Researcher: An arginine stands out at the edge of a largely hydrophobic site on our target, cytosolic iron-sulfur assembly component 2B. The binder is a 65-residue miniprotein with three helices.

Target sequence: MAAGTRLENANPLVYQRSKDRPPSAREEDEAETDPIDHREIFDLIRSINDPEHPLSLEELNVVEPVRVHVNDEESTVTVAFTPTIPHCSMATLIGLSIKVKLLRSLPERFKVDVHITPGTHASEQAVNKQLADKERVAAALENSHLLEVVNQCLSGRL

Starting binder: DEDDIYFDLALAVVEIVQNPPRDREILKRALRRLIEILRENASGKYEEDYLSMIRILERILEKLQ

Modelled complex:
Amino acid sequence: MAAGTRLENANPLVYQRSKDRPPSAREEDEAETDPIDHREIFDLIRSINDPEHPLSLEELNVVEPVRVHVNDEESTVTVAFTPTIPHCSMATLIGLSIKVKLLRSLPERFKVDVHITPGTHASEQAVNKQLADKERVAAALENSHLLEVVNQCLSGRL
Amino acid sequence: DEDDIYFDLALAVVEIVQNPPRDREILKRALRRLIEILRENASGKYEEDYLSMIRILERILEKLQ
Repeated sequence: MAAGTRLENANPLVYQRSKDRPPSAREEDEAETDPIDHREIFDLIRSINDPEHPLSLEELNVVEPVRVHVNDEESTVTVAFTPTIPHCSMATLIGLSIKVKLLRSLPERFKVDVHITPGTHASEQAVNKQLADKERVAAALENSHLLEVVNQCLSGRL
Repeated sequence: DEDDIYFDLALAVVEIVQNPPRDREILKRALRRLIEILRENASGKYEEDYLSMIRILERILEKLQ
């Protein structure tokens, strides 16, 4: 790879994420009052790597600032992500990567909703249903089922 | 059931990638074991998903060796 960033995204101007990034709405105002906004959320997820490409989710236009919403009053974060193709076999893995990253990075009070951008994936409803199971994801992160799988890997079958 | 196993393994892959063990040798062993488990399940409805997860983990393992 030459120098600099991995901004060799083959996508045309329509997909250039940095040009479409909404400016900070009112940074001056937020610096005074709001500790978490959509910019911080996007910054957490933009660098997650795509499983198939040496590119980030931002570089592939899977995540976009305009599809990140924060409702501070209700302590909710909503992210819509767009799989690169309608039959992407890794849509669930991508959605889980976003959800786990946010759940581990945000204060406990936040509810995190991650879903596929409507109309962009053949299995949209099934994937969204899996991602909406907030108790299963939270339990997996807190209650050691995930750790038991990793621990089995570490201990072997014995 | 098949869907539950897939979901749990996908979560395990996400977690080891985002929050790996700090000890390099422990990480290598965990990666190898998780790859073996994914290969044992790489068939049926989620075969392509499992193969993709294996490639992710193999790339990480290669960089550690």

Modeller: Every structure and outcome here is computed, and none has been checked by experiment. Each variant is compared with the parent sequence, meaning the best binder so far.

Researcher: What do Asp8Asn and Leu11Ser in helix 1 do alongside Asp49Ala in helix 3?

Modeller: They are predicted to be harmful. The binder gives up Asp8's salt bridge to target Arg136, Leu11's packing against target Leu96 and Asp49's against target Ser89, and it shifts position. Serine probably suits that greasy surface poorly, but no single swap can be blamed.

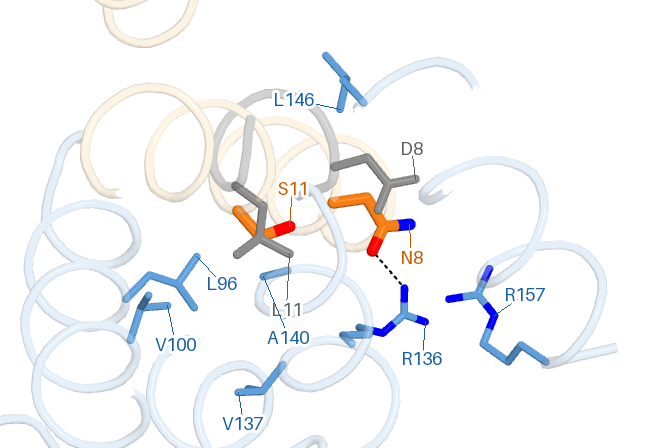
Leu11Ser and Asp8Asn near target Leu96 and Arg136, with old side chains gray, new ones orange and target residues blue. Here and below, any dashes link polar atoms that lie close in one sampled model; the text counts only contacts that most of the models share.

Researcher: How about Phe7His with Asp8Gly?

Modeller: This pair is also predicted to be harmful. Binder Phe7 lies against target Leu96, Gln130, Arg136 and Val137. Histidine hydrogen-bonds to the glutamine but leaves both hydrophobic partners, while glycine removes a salt bridge and may loosen the helix.

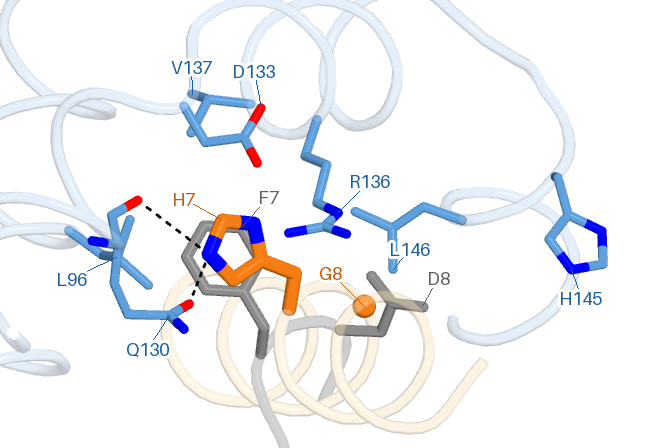
Phe7His and Asp8Gly beside target Leu96, Gln130, Arg136 and Val137.

Researcher: And Phe7His with Val13Tyr and Glu15Val, all in helix 1?

Modeller: The prediction is again harmful. Histidine trades the phenyl ring's packing for a hydrogen bond to the backbone of target Gln130. Tyrosine keeps the contact with target Leu93, but replacing binder Glu15 removes a salt bridge to target Arg104.

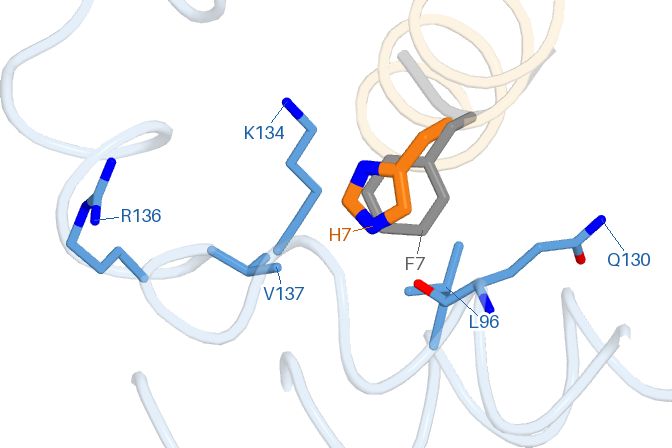
Phe7His among target Leu96, Gln130 and Val137.

Researcher: What happens with Asp4Trp in helix 1 and Leu34Arg in helix 2?

Modeller: The variant is predicted to be harmful. Tryptophan spreads over target Gln130, Asp133 and Arg136, but cannot replace aspartate's salt bridge to that arginine. Binder position 34 has no lasting target contact either way, so a charge there may instead disturb the binder's fold.

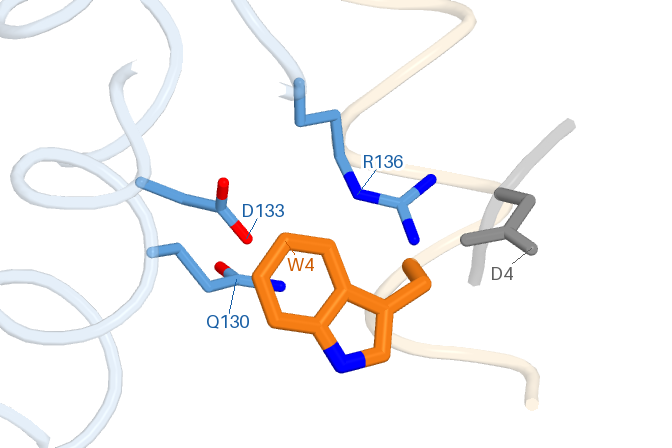
Asp4Trp next to target Gln130, Asp133 and Arg136.

Researcher: And Asp4Glu with Leu34Lys, at the same positions?

Modeller: These too are predicted to be harmful. Glutamate rests against target Arg136 and hydrogen-bonds to it through its own backbone, yet the salt bridge goes and the binder shifts. Keeping a charge evidently need not preserve its geometry, though losing the leucine could also matter.

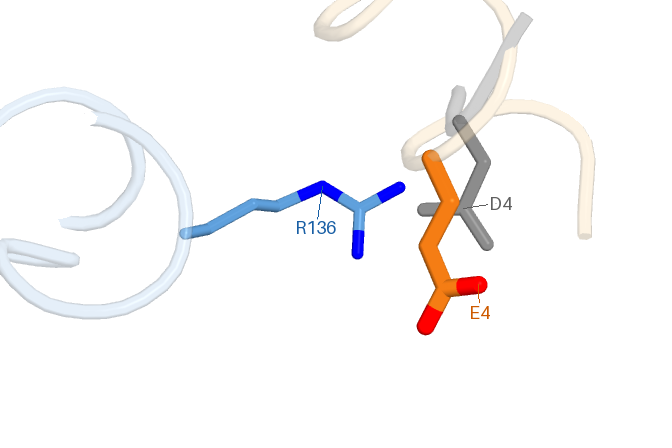
Asp4Glu beside target Arg136.

Researcher: What about Ile26Thr and Arg29Leu in helix 2?

Modeller: They are predicted to be harmless, with no real gain. Neither position holds on to the target before or after, and the starting binder remains the parent sequence.

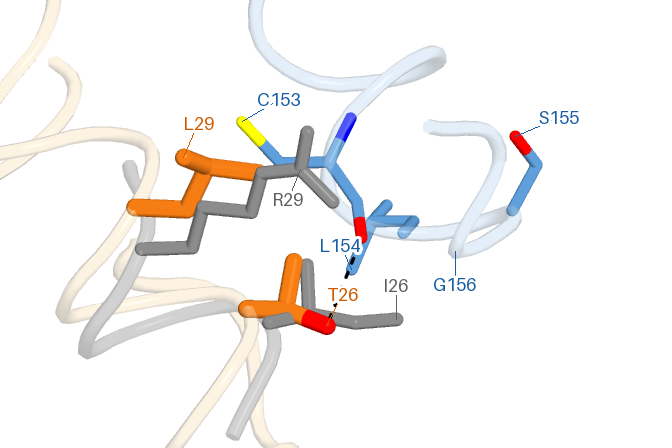
Arg29Leu and Ile26Thr with target Cys153 through Gly156.

Researcher: How do Phe7Met and Asp8Ala fare with Ser52Asn in helix 3?

Modeller: This combination is predicted to be helpful and becomes the parent sequence. Unlike histidine, flexible, nonpolar methionine keeps the packing against target Leu96 and Val137. Alanine gives up a salt bridge to target Arg136, and binder position 52 moves from target Met90 to Ser89. As the binder resettles, its Gln18 gains a hydrogen bond to the backbone of target Asn49, while its Tyr6 and Val14 lose some packing. The credit belongs to the set.

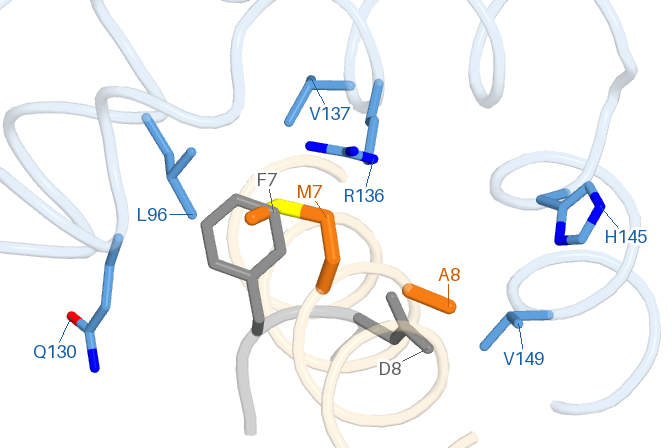
Phe7Met and Asp8Ala near target Leu96, Arg136 and Val137.

Researcher: From that parent, what do Arg55Thr and Ile56Arg do in helix 3?

Modeller: They are predicted to be very harmful. Position 55 stays clear of the target, and the new arginine meets target Met90 as isoleucine did, but binder Gln18 loses its bond to target Asn49. A charge beside methionine may be costly, although the contacts hardly explain so large a drop.

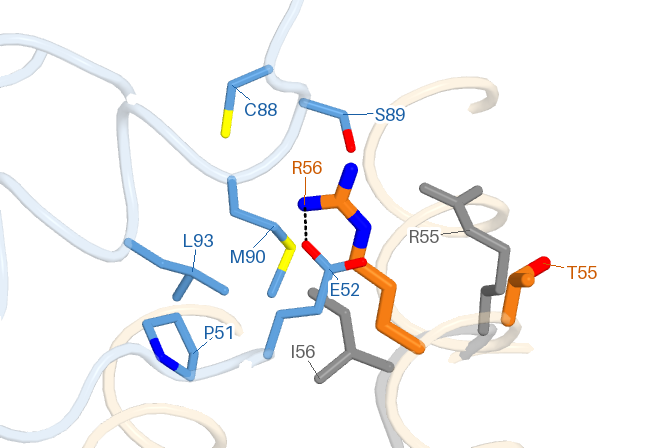
Ile56Arg and Arg55Thr with target Pro51, Met90 and Leu93.

Researcher: And Ile56Trp alone?

Modeller: That swap is predicted to be harmless, but no better, so it is not kept. Tryptophan leaves target Met90 for Pro51 and Leu93, hydrogen-bonding to the proline's backbone. Binder Val14 and Gln18 also change partners, so gains and losses may cancel.

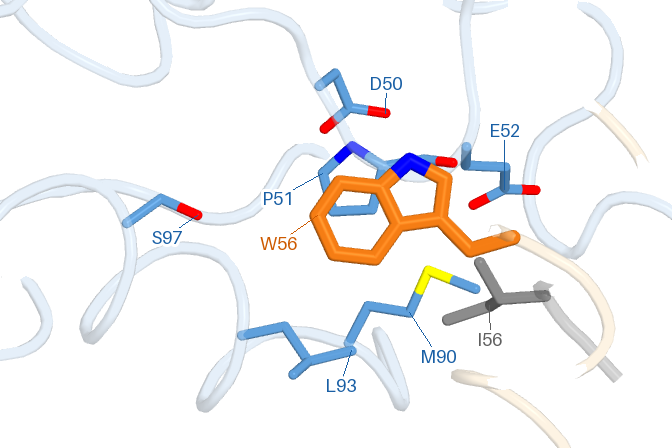
Ile56Trp among target Pro51, Met90 and Leu93.

Researcher: What of Gln18Tyr in helix 1 with Glu36Tyr in helix 2?

Modeller: Together they are predicted to be harmful. Binder Tyr18 keeps glutamine's bond to the backbone of target Asn49 and its contact with target Ser97, adding packing against target Ile48 and Asn49. Binder position 36 stays off the interface. These contacts do not account for the loss.

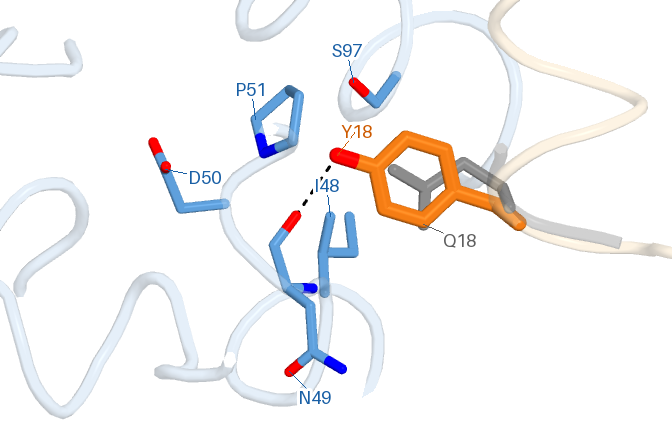
Gln18Tyr beside target Ile48, Asn49 and Ser97.

Researcher: How about Ile16Leu in helix 1 and Lys63Arg in helix 3?

Modeller: The pair is predicted to be helpful, and both swaps carry forward. Leucine only grazes target Leu154, and arginine, like the lysine before it, just brushes target Glu52. No clear interface contact explains the benefit.

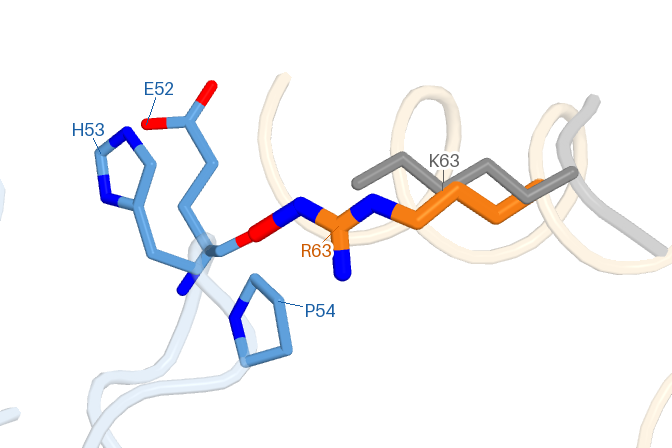
Lys63Arg near target Glu52, His53 and Pro54.

Researcher: What follows from Asp4Glu and Glu15Val, plus Arg33Val in helix 2?

Modeller: A strongly harmful effect is predicted. Binder Asp4's salt bridge to target Arg136 and Glu15's to target Arg104 both disappear, and binder Met7 slips off target Val137 and Ala140. Binder position 33 is marginal either way, so the lost charge pairs seem the likelier cause.

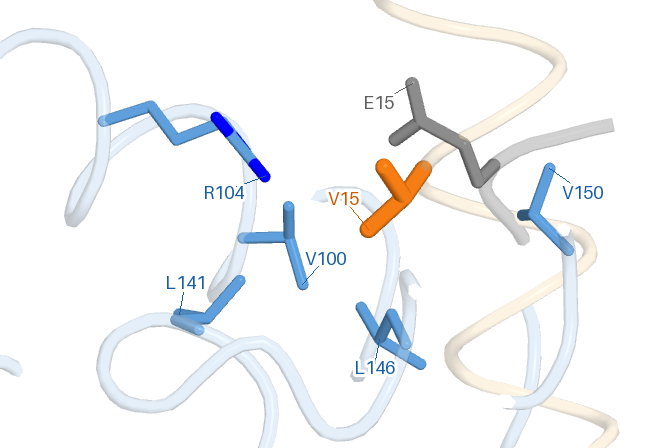
Glu15Val with target Arg104, Leu141 and Leu146.

Researcher: What if Met7Phe restores the original residue?

Modeller: On its own, that is predicted to be very harmful. Methionine reaches target Leu96, Arg136, Val137 and Ala140, whereas the ring gains target Gln130 but misses the leucine and alanine. Binder Asp1 also loses its salt bridge to target Arg136. This isolates position 7 and suggests that, in this parent, a flexible chain fits better than a rigid ring.

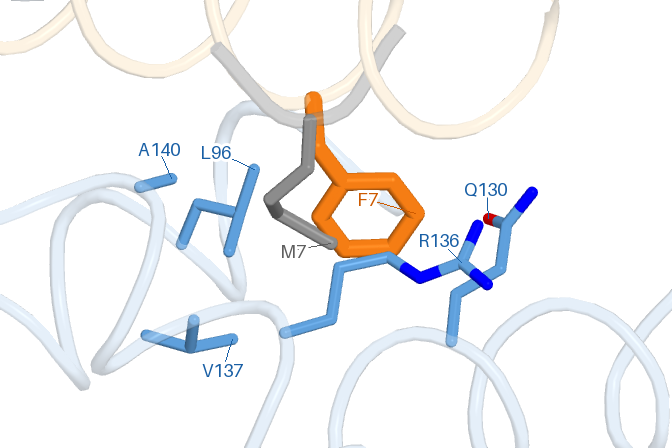
Met7Phe among target Leu96, Gln130, Arg136, Val137 and Ala140.

Researcher: And Val17Thr in helix 1?

Modeller: It is predicted to be severely harmful. Valine sits against target Pro51, while threonine makes no lasting contact, and binder Gln18 comes away from target Ser97. The two side chains are similar in size, so the likely problem is a hydroxyl where a methyl met the proline ring.

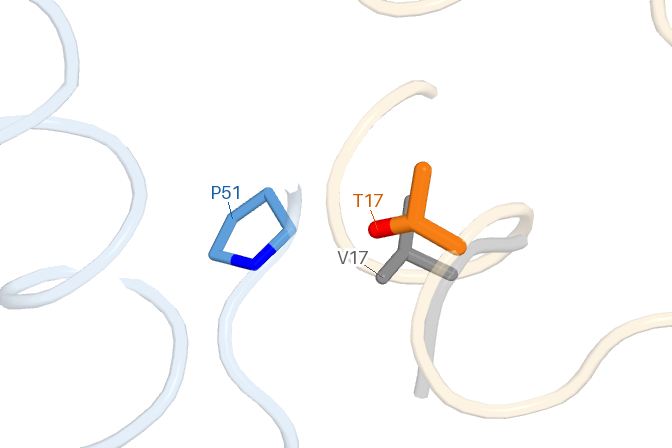
Val17Thr beside target Pro51.

Researcher: What do Tyr50Phe and Ile60Arg do in helix 3?

Modeller: They are predicted to be helpful and join the parent sequence. Isoleucine scarcely reached target Pro51, but arginine hydrogen-bonds to the backbone of both target Asp50 and Pro51, a job that suits its long, donor-rich side chain. Binder Tyr6 gains target Thr92, although binder Val17 loses its proline contact. Binder Phe50 stays off the target but could contribute through the fold.

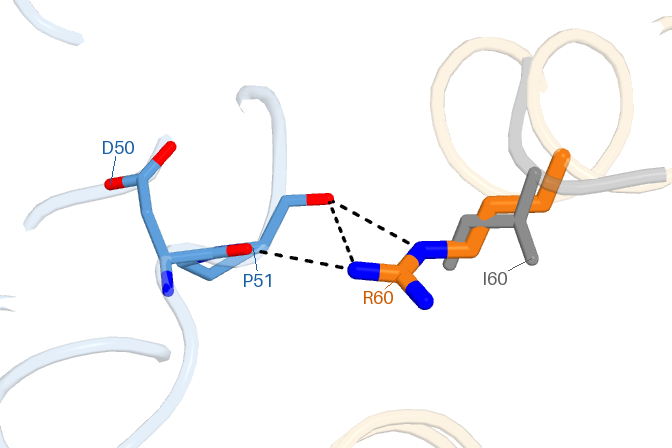
Ile60Arg next to target Asp50 and Pro51.

Researcher: How does Ile56Met fare?

Modeller: This single swap is predicted to be helpful, and it is kept. Methionine retains isoleucine's contacts with target Pro51 and Met90 and adds target Glu52. An unbranched chain plausibly spans these loops without arginine's charge or tryptophan's bulk.

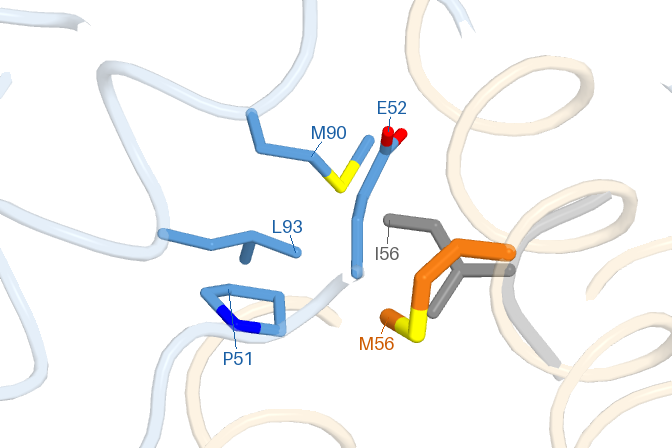
Ile56Met among target Pro51, Glu52 and Met90.

Researcher: What about Val13Tyr with Gln18Trp?

Modeller: The variant is predicted to be very harmful. Tyrosine still meets target Leu93, and tryptophan keeps glutamine's contacts while adding target Ile48 and Pro51. However, binder Met56 loses that proline and binder Arg59 loses target Leu7, so the large rings may be displacing helix 3.

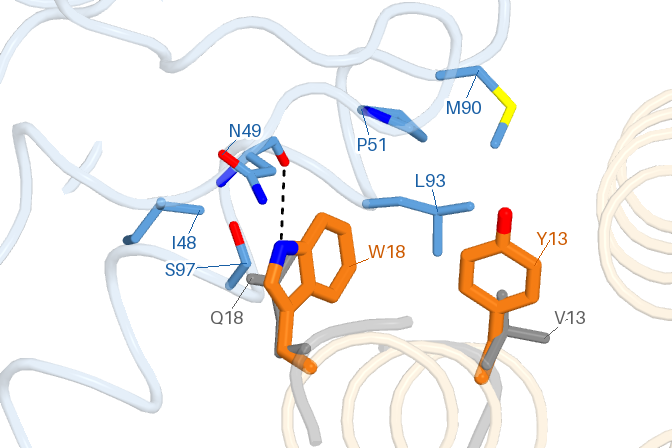
Gln18Trp and Val13Tyr near target Ile48, Asn49, Pro51 and Leu93.

Researcher: And Val14Asn in helix 1 with Asn52Phe?

Modeller: Here too the prediction is strongly harmful. Asparagine keeps valine's contact with target Ser97 but loses target Leu93. Phenylalanine extends from target Ser89 to His87 and Met90, while binder Met56 moves off target Met90 and onto Leu93. Either a polar group on the hydrophobic face or competition between neighbours could be responsible.

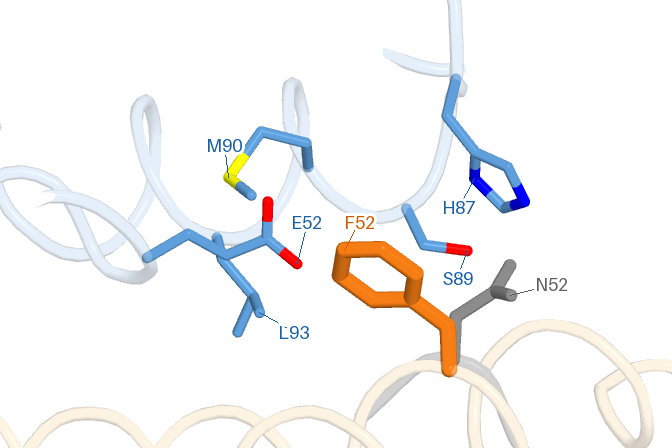
Asn52Phe beside target His87, Ser89 and Met90.

Researcher: What do Ile26Met in helix 2 and Arg59Ile in helix 3 give?

Modeller: They are predicted to be harmless, leaving the parent sequence in place. Isoleucine still lies against target Arg6 and Leu7, but drops arginine's contact with target Thr5, backbone bond to target Arg6 and salt bridge to target Glu52. Methionine only skims target Cys153 and Leu154. The lost polar contacts may be worth little if exposed to water.

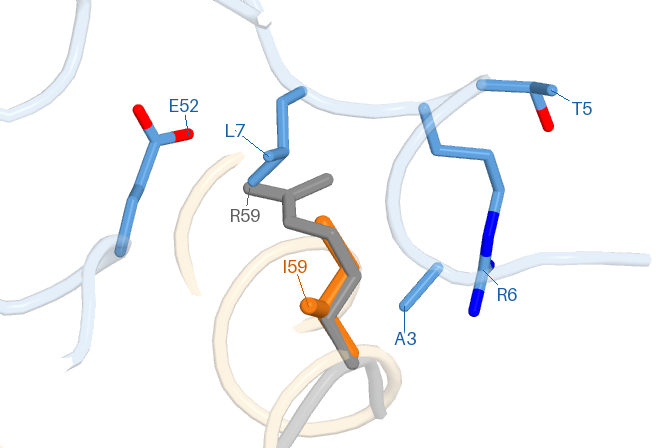
Arg59Ile with target Thr5, Arg6, Leu7 and Glu52.

Researcher: Which design is best overall?

Modeller: The parent sequence reached with Ile56Met, whose predicted interface is confident and far better than the starting one. It also carries Phe7Met, Asp8Ala, Ile16Leu, Tyr50Phe, Ser52Asn, Ile60Arg and Lys63Arg.

Final binder: DEDDIYMALALAVVELVQNPPRDREILKRALRRLIEILRENASGKYEEDFLNMIRMLERRLERLQ

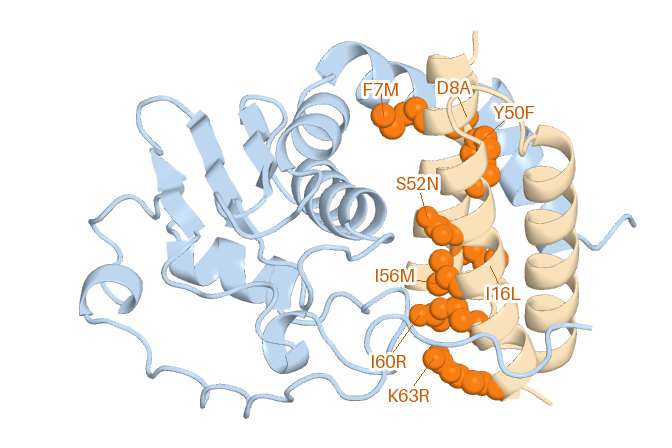
The final complex, with the target pale blue, the binder pale orange and side chains that differ from the start as orange spheres.

Researcher: So what does this target want from a binder?

Modeller: The predictions favor flexible, nonpolar side chains at two binder positions, each supported by a single swap: Met7 against target Leu96, Val137 and Ala140, and Met56 between target Pro51 and Met90. Binder Leu11, Val13, Val14 and Met53 complete the hydrophobic face over target Leu93 and Leu96, and valine is strongly preferred to threonine at position 17.

Around that face, the favored designs pair binder Asp4 with target Arg136 and binder Glu15 with target Arg104, while binder Gln18 and Arg60 hydrogen-bond to the target backbone from Asn49 to Pro51. That evidence comes from combined swaps, so it is less certain.

The predictions disfavor variants that put polar or charged groups at binder positions 7, 11, 14, 17, 34 or 56, break the salt bridges at 4 and 15, or place aromatic rings at 7 or 18. A larger side chain often touches more of this target without improving predicted binding, so check what its neighbours lose.